Client: The target is a thioredoxin-dependent peroxiredoxin from the Parcubacteria group: MIGNPAPDFALKDQAGKLRSLSDWRGSWIVLYFYPKDMTSGCTLEAQEFRDHEYELDDLGAEVVGVSADSVKSHKDFCDNQNLAFTLLSDPDGEVCRMYDVWREKNVFGAKTAGIERTTFLIDPEGKIAKLYSNVKPMGHAMKVIEDIKGLEKKVN

The starting minibinder is: MTELFGQKDDYYEEFSREQKKTFHRNLIRGLESMLRKAKENGDSKEYIAELEEDLAFTKRMLRAL

Predicted structure:
Amino acid sequence: MIGNPAPDFALKDQAGKLRSLSDWRGSWIVLYFYPKDMTSGCTLEAQEFRDHEYELDDLGAEVVGVSADSVKSHKDFCDNQNLAFTLLSDPDGEVCRMYDVWREKNVFGAKTAGIERTTFLIDPEGKIAKLYSNVKPMGHAMKVIEDIKGLEKKVN
Amino acid sequence: MTELFGQKDDYYEEFSREQKKTFHRNLIRGLESMLRKAKENGDSKEYIAELEEDLAFTKRMLRAL
Repeated sequence: MIGNPAPDFALKDQAGKLRSLSDWRGSWIVLYFYPKDMTSGCTLEAQEFRDHEYELDDLGAEVVGVSADSVKSHKDFCDNQNLAFTLLSDPDGEVCRMYDVWREKNVFGAKTAGIERTTFLIDPEGKIAKLYSNVKPMGHAMKVIEDIKGLEKKVN
Repeated sequence: MTELFGQKDDYYEEFSREQKKTFHRNLIRGLESMLRKAKENGDSKEYIAELEEDLAFTKRMLRAL
């Protein structure tokens, strides 16, 4: 996946507006997949990105979160946590499967499914520059910022 | 079951016990506010039930600290 174009898609944001990944072409895109709104790990992750808003903006980086929660849940999550960046609703899990972050487990004969916490750093040309698997929220936003800076120096 | 991915992991390894308690108390207050507004706005029974389950789970996490 690294070095390849990120698969395009269209999903509704927290305001109900249809957004395509190509809408952010020309910016770095921090596309992060998370399990569920208003849970402890997911709230911490969103807060970490929110709290680094100015540095991300200075780098020309857009933060875009994806989960299977509804548009309504995303709206309420953004209002409650003062999130200004975009959250996209993938209720059928189609984009999560496209990005291979949808996991199914067989636990005592019962199937469960969920999103593995994963981040794709996408460059301004729309190519996947870095993949972060099994992300731990604390410190993640800073790590992504450092990696953008490092990648920009290599291009220069 | 829907809680397997990331919800039960200790994402707060470097937090003190008191910082973990404060974080969960704030999350509980947020969920209580969202639940109140959802009921006032007449949001779906399914969404309200989801918020109630999330609130109960978060309260249990706090008590385990």

Where do they meet?

Consultant: The binder's first helix lies across the target's Met38, Thr39, Ser40, Thr43 and Leu44. Its second helix meets target Lys36, Lys72 and Asp76, while its N-terminal loop reaches target Arg103, Lys105, Pro137 and Met138. All structures and binding effects here are model predictions, and experiments could show otherwise.

Client: The first trial edits the binder with F5W. Phe5 rests against target Arg103, Lys105, Gly114 and Ile115. What is the net effect?

Consultant: No net effect on binding is predicted. Trp5 keeps those contacts and adds target Glu116, so either ring seems to fit. The parent, meaning the best design so far, stays.

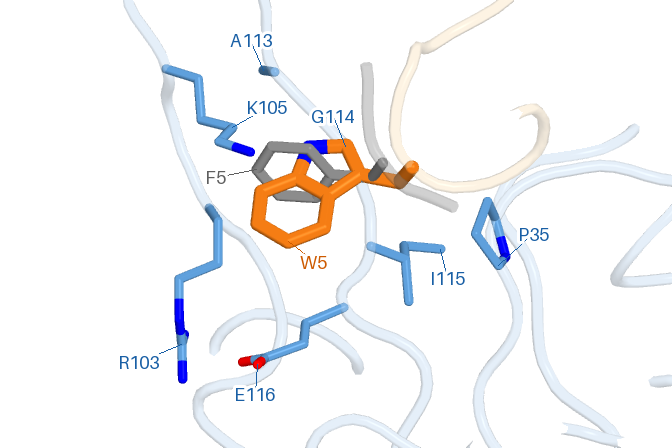
F5W near target Arg103, Lys105 and Ile115, with the old side chain gray, the new one orange and target residues blue. The close-ups each come from a single predicted structure, whose polar contacts are dashed; some don't hold up in repeat predictions, and the text doesn't count them.

Client: Next come L4Q, F23L and Y47H. Leu4 grazes target Lys105, Phe23 covers target Ser40, Thr43 and Leu44, and Tyr47 lies along target Lys72, Ser73 and Asp76, hydrogen-bonding to the last. Is this a gain-of-binding variant?

Consultant: No, a large loss is predicted, with no reliable docking. Shrinking aromatic side chains on both helices may remove too much support, but the edits cannot be judged separately.

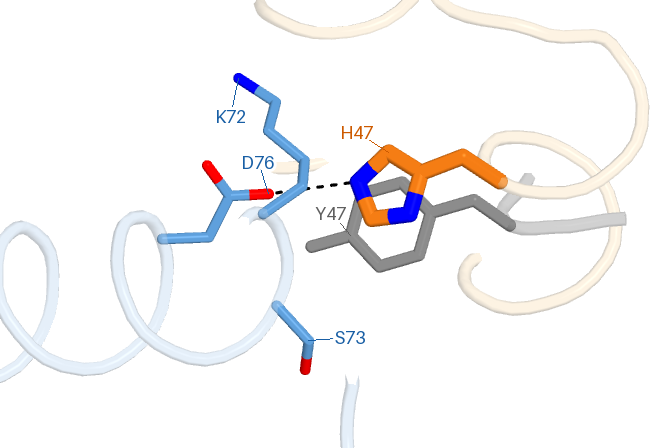
Y47H beside target Lys72, Ser73 and Asp76.

Client: Loop residue Tyr11 contacts target Gly41 and Pro137. Does binding survive Y11H intact?

Consultant: No, it weakens in the model. His11 only brushes target Met138. The larger tyrosine ring probably covers the proline better.

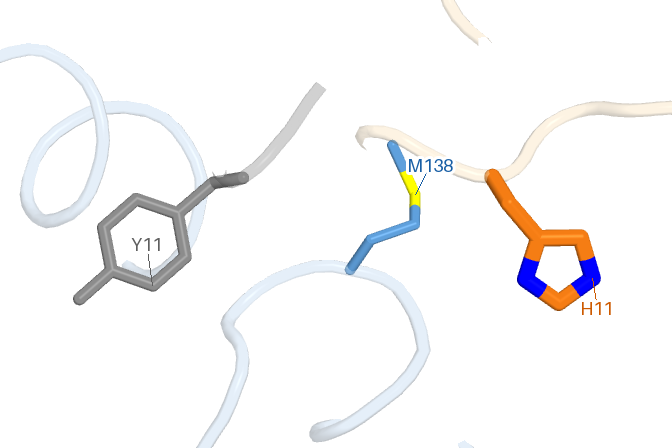
Y11H near target Met138, with the old binder laid onto the new pose.

Client: Nearby Phe15 leans on target Met138. Is F15Y a help, a hindrance or neither?

Consultant: A predicted hindrance, although Tyr15 adds target Leu44 and binder Tyr11 reaches target Ser40. The contacts don't explain the loss; perhaps a hydroxyl suits this greasy spot poorly.

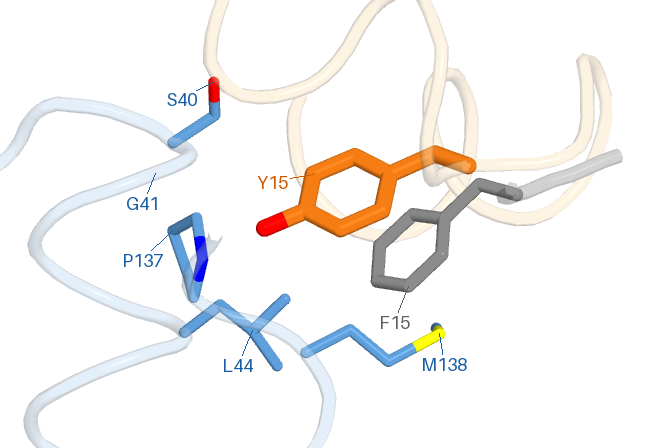
F15Y near target Leu44 and Met138, with the old binder laid onto the new pose.

Client: Tyr12, in the same loop, just skims target Leu44. Should Y12I be avoided?

Consultant: No, it boosts predicted binding greatly and becomes the parent. Ile12 merely grazes target Ser40, and binder Leu27 loses target Thr43, so contacts don't account for it. The smaller, branched side chain may let the loop settle better.

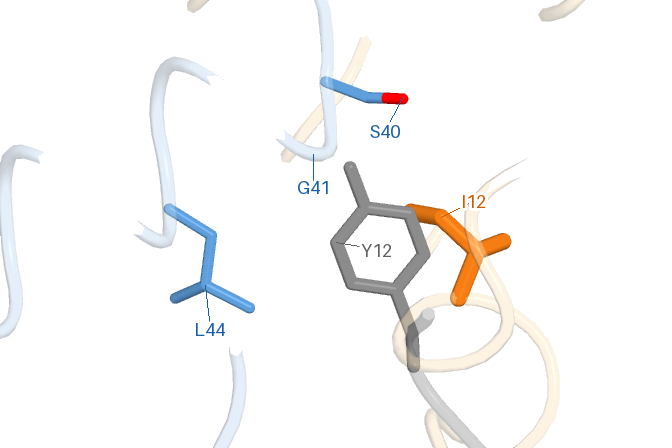
Y12I near target Ser40, Gly41 and Leu44.

Client: Asn41, on the first helix, has no lasting contact with the target. What does N41E do overall?

Consultant: Computed binding barely changes, so the parent stays. Glu41 forms a salt bridge with target Lys72, but such pairs often gain little when water competes for both charges.

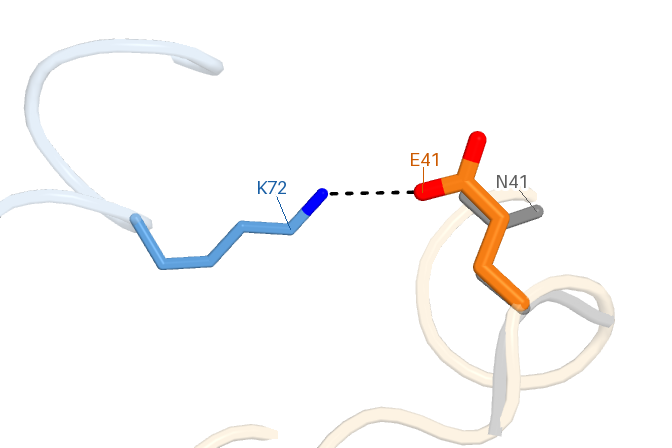
N41E beside target Lys72.

Client: Now F5W comes with F23H. In this parent Phe5 touches target Arg103, Lys105, Ala113 and Gly114, and Phe23 touches target Ser40, Thr43 and Leu44. Does the pair gain binding?

Consultant: Yes, a gain is predicted, and both edits carry forward. Trp5 keeps its predecessor's partners except Arg103. His23 loses Thr43 but holds Ser40 and Leu44, and hydrogen-bonds to the Ser40 backbone, which phenylalanine's ring cannot do. F5W was neutral earlier, which points toward His23, though that was on a different parent.

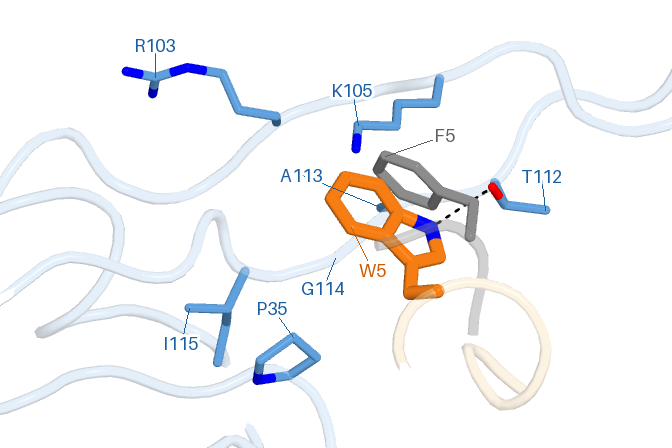
F5W near target Arg103, Lys105, Ala113 and Gly114.

Client: Loop residue Thr2 makes no regular contact, and Gly6 lightly touches target Pro35 and Thr39. Does binding withstand T2L with G6N?

Consultant: Yes, it is predicted to stay intact, without improving on the parent. Leu2 meets target Lys36, Asn6 finds no stable partner, and binder Asp9 loses a salt bridge to target Arg117. These changes may cancel.

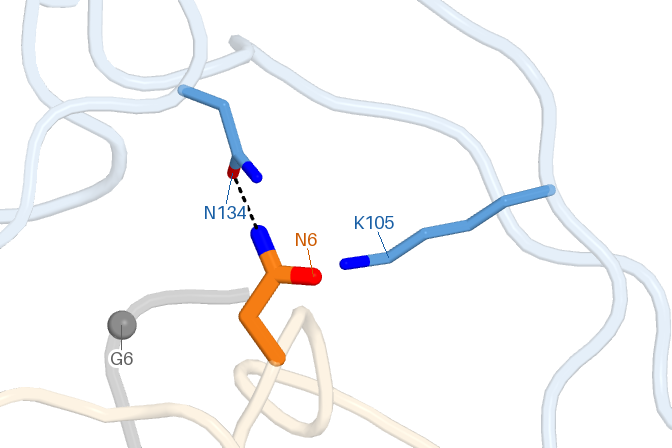
G6N near target Lys105 and Asn134, with the old binder laid onto the new pose.

Client: What is your verdict on Y11E, G30A and N41E? Tyr11 now rests on target Lys136, Gly30 on the first helix skims target Met38 and Asn80, and Asn41 is free.

Consultant: A hindrance to predicted binding. Glu11 touches target Pro137 and pairs with target Arg117, which binder Asp9 loses. Ala30 adds a faint touch on target Gln81, and Glu41 pairs with target Lys72. Losing tyrosine is a plausible cause, given Y11H, but it isn't isolated here.

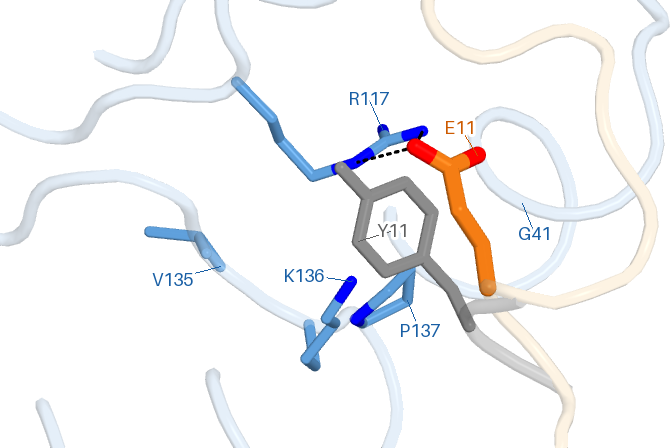
Y11E near target Arg117, Lys136 and Pro137.

Client: Leu27 sits against target Met38, Thr39 and Ser40. Glu50, on the second helix, pairs with target Lys36 but lies near the like-charged target Asp69. Should L27F with E50I be avoided?

Consultant: Yes, predicted binding drops sharply, and no dependable pose emerges. Phenylalanine may crowd the center, and isoleucine cannot form the salt bridge. Either could be responsible.

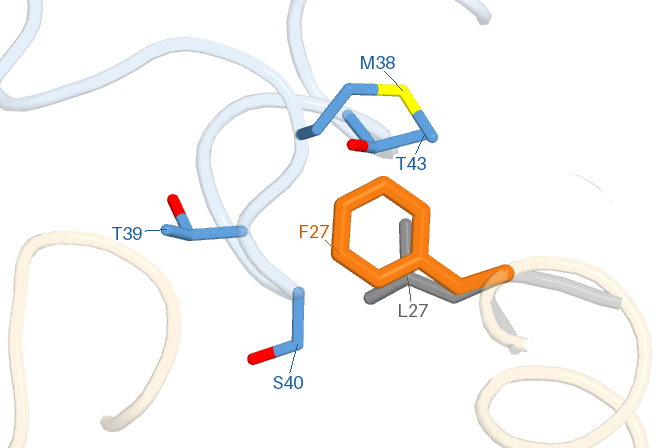
L27F near target Met38, Thr39, Ser40 and Thr43, with the variant laid onto the earlier design's pose.

Client: Then M1Q, F15M and M34I. Met1 is unengaged, Phe15 contacts target Leu44 and Met138, and Met34 on the first helix contacts target Met38, Asp76 and Asn80. What is the net result?

Consultant: A net gain in predicted binding, making this the parent. Gln1 stays free, Met15 keeps only Met138, and Ile34 retains the old partners. The binder shifts, its Leu51 reaching target Met38 and its Asp9 leaving target Arg117. Better nonpolar packing around Met38 could explain it, but no single edit can take credit.

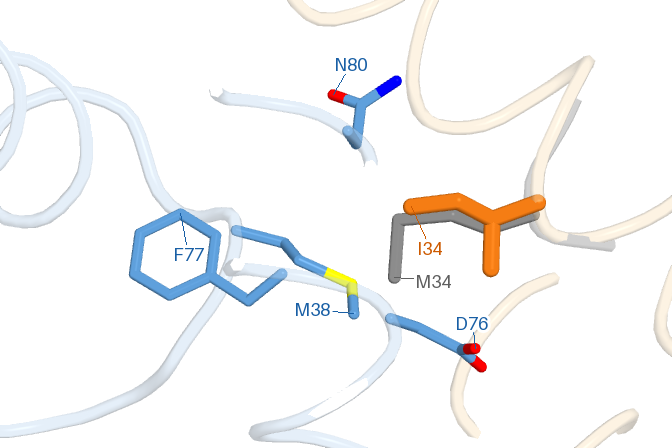
M34I among target Met38, Asp76, Phe77 and Asn80.

Client: Leu27 and Ile34 both touch target Met38, along with their other partners. Is L27Q with I34H a gain-of-binding variant?

Consultant: No, the predicted loss is severe, leaving no trustworthy pose. Polar groups probably cover the methionine poorly, though the edits' shares are unknown.

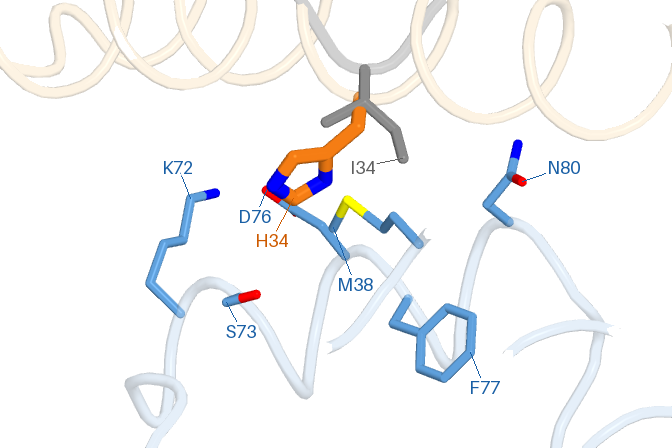
I34H near target Met38, Asp76 and Asn80, with the variant laid onto the earlier design's pose.

Client: Loop residue Lys8 has no fixed partner. On the first helix, His24 grazes target Ser40 and Gly30 grazes target Asn80. Does binding survive K8F, H24Y and G30S?

Consultant: Yes, it is predicted to hold level, so the parent stays. The pose moves, Tyr24 settles against Ser40, and Ser30 hydrogen-bonds to target Asn80 and Gln81. Phe8 remains unengaged.

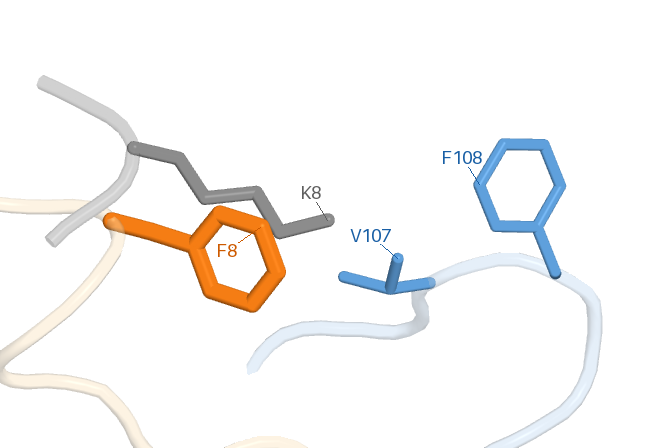
K8F near target Val107 and Phe108.

Client: And just K8F and G30S, replacing that free lysine and lightly touching glycine: help or hindrance?

Consultant: Neither, by prediction. The binder shifts, Ser30 makes the same bonds, and Phe8 now meets target Val107 and Phe108. That nonpolar contact comes and goes, so it may be loose.

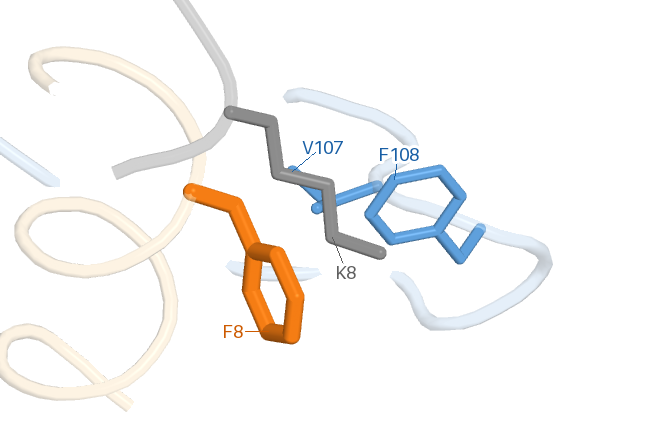
K8F beside target Val107 and Phe108.

Client: Should G30S alone be avoided, where Gly30 skims target Asn80?

Consultant: Not necessarily; it's predicted to be neutral and is left out. Ser30 again bonds to target Asn80 and Gln81, probably just replacing their bonds to water.

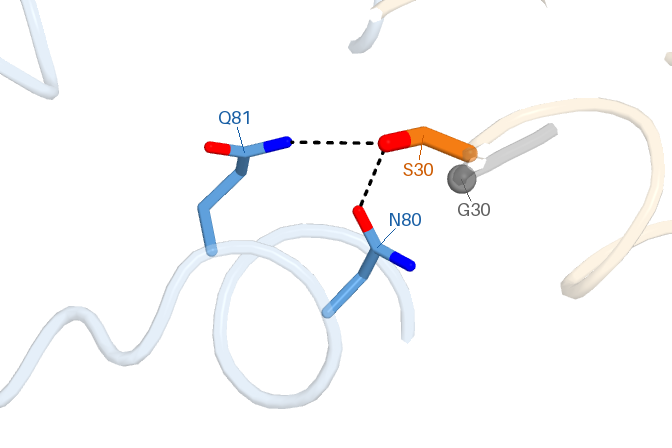
G30S beside target Asn80 and Gln81.

Client: Next are Q7I, H23A and E46K. Gln7 in the loop and Glu46 on the second helix are free. His23 bonds to the target's Ser40 backbone and touches its Thr43 and Leu44. What is the net effect?

Consultant: A net loss in computed binding. Ala23 loses those contacts, Ile7 brushes target Thr39, and Lys46 stays free. The pose shifts, bringing binder Glu14 against target Lys136. Removing the histidine is the likeliest cause, though it isn't tested alone.

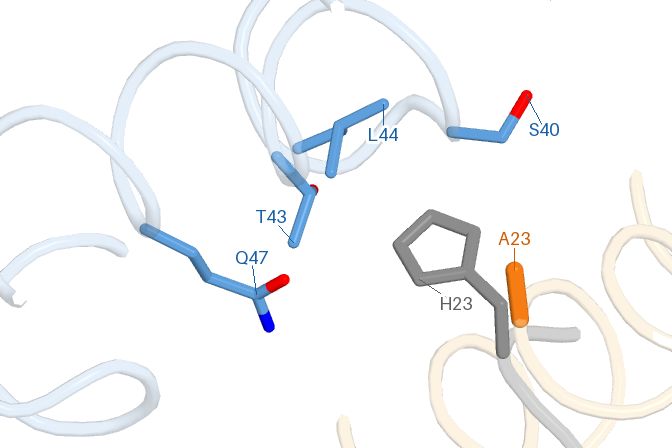
H23A near target Ser40, Thr43, Leu44 and Gln47.

Client: Lys8, Asn41 and the second helix's Lys45 all lack regular partners. Do K8F, N41E and K45P gain binding?

Consultant: No, the prediction is neutral. Phe8 meets target Val107 and Phe108, Glu41 pairs with target Lys72, and Pro45 stays clear. The binder shifts and its Leu27 loses target Met38, possibly offsetting any benefit.

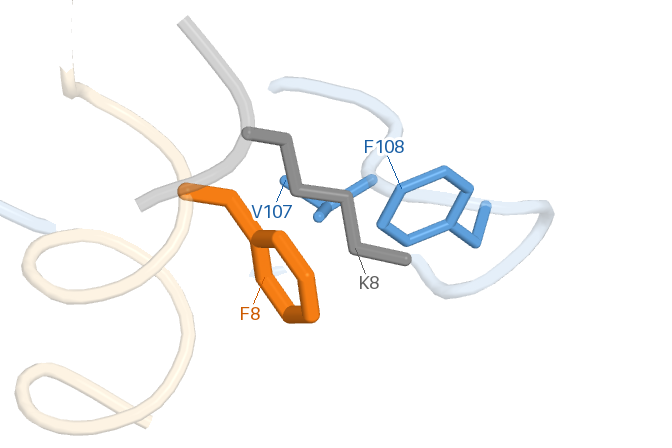
K8F alongside target Val107 and Phe108.

Client: Which design is best overall?

Consultant: The one carrying M1Q, F5W, Y12I, F15M, F23H and M34I. It has a confidently modelled interface and far better predicted binding than the start: QTELWGQKDDYIEEMSREQKKTHHRNLIRGLESILRKAKENGDSKEYIAELEEDLAFTKRMLRAL

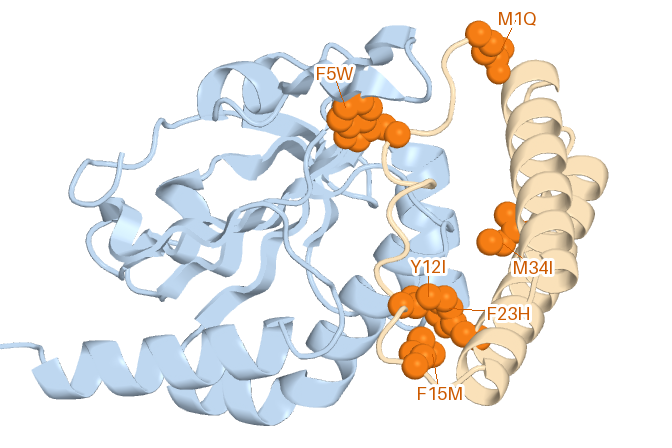
The final complex, with the target pale blue, the binder pale orange and side chains that differ from the start as orange spheres.

Client: So what does this target want from a binder?

Consultant: The predictions favor aliphatic side chains around target Met38, supplied by binder Leu27, Leu31, Ile34 and Leu51, and a ring at binder position 23, with histidine also bonding to the target's Ser40 backbone. The best design keeps Tyr47 against target Asp76, Glu50 and Asp54 paired with target Lys36, and Asp43 with target Lys72, though none is tested alone.

In the binder's loop, they favor an aromatic residue at 5, tyrosine at 11, isoleucine over tyrosine at 12, and a nonpolar residue at 15 against target Met138. They disfavor His11, Tyr15, and combinations that put a bulky or polar residue at 27 or strip position 23 of its ring. Extra polar contacts from positions 30 and 41 bring no predicted gain.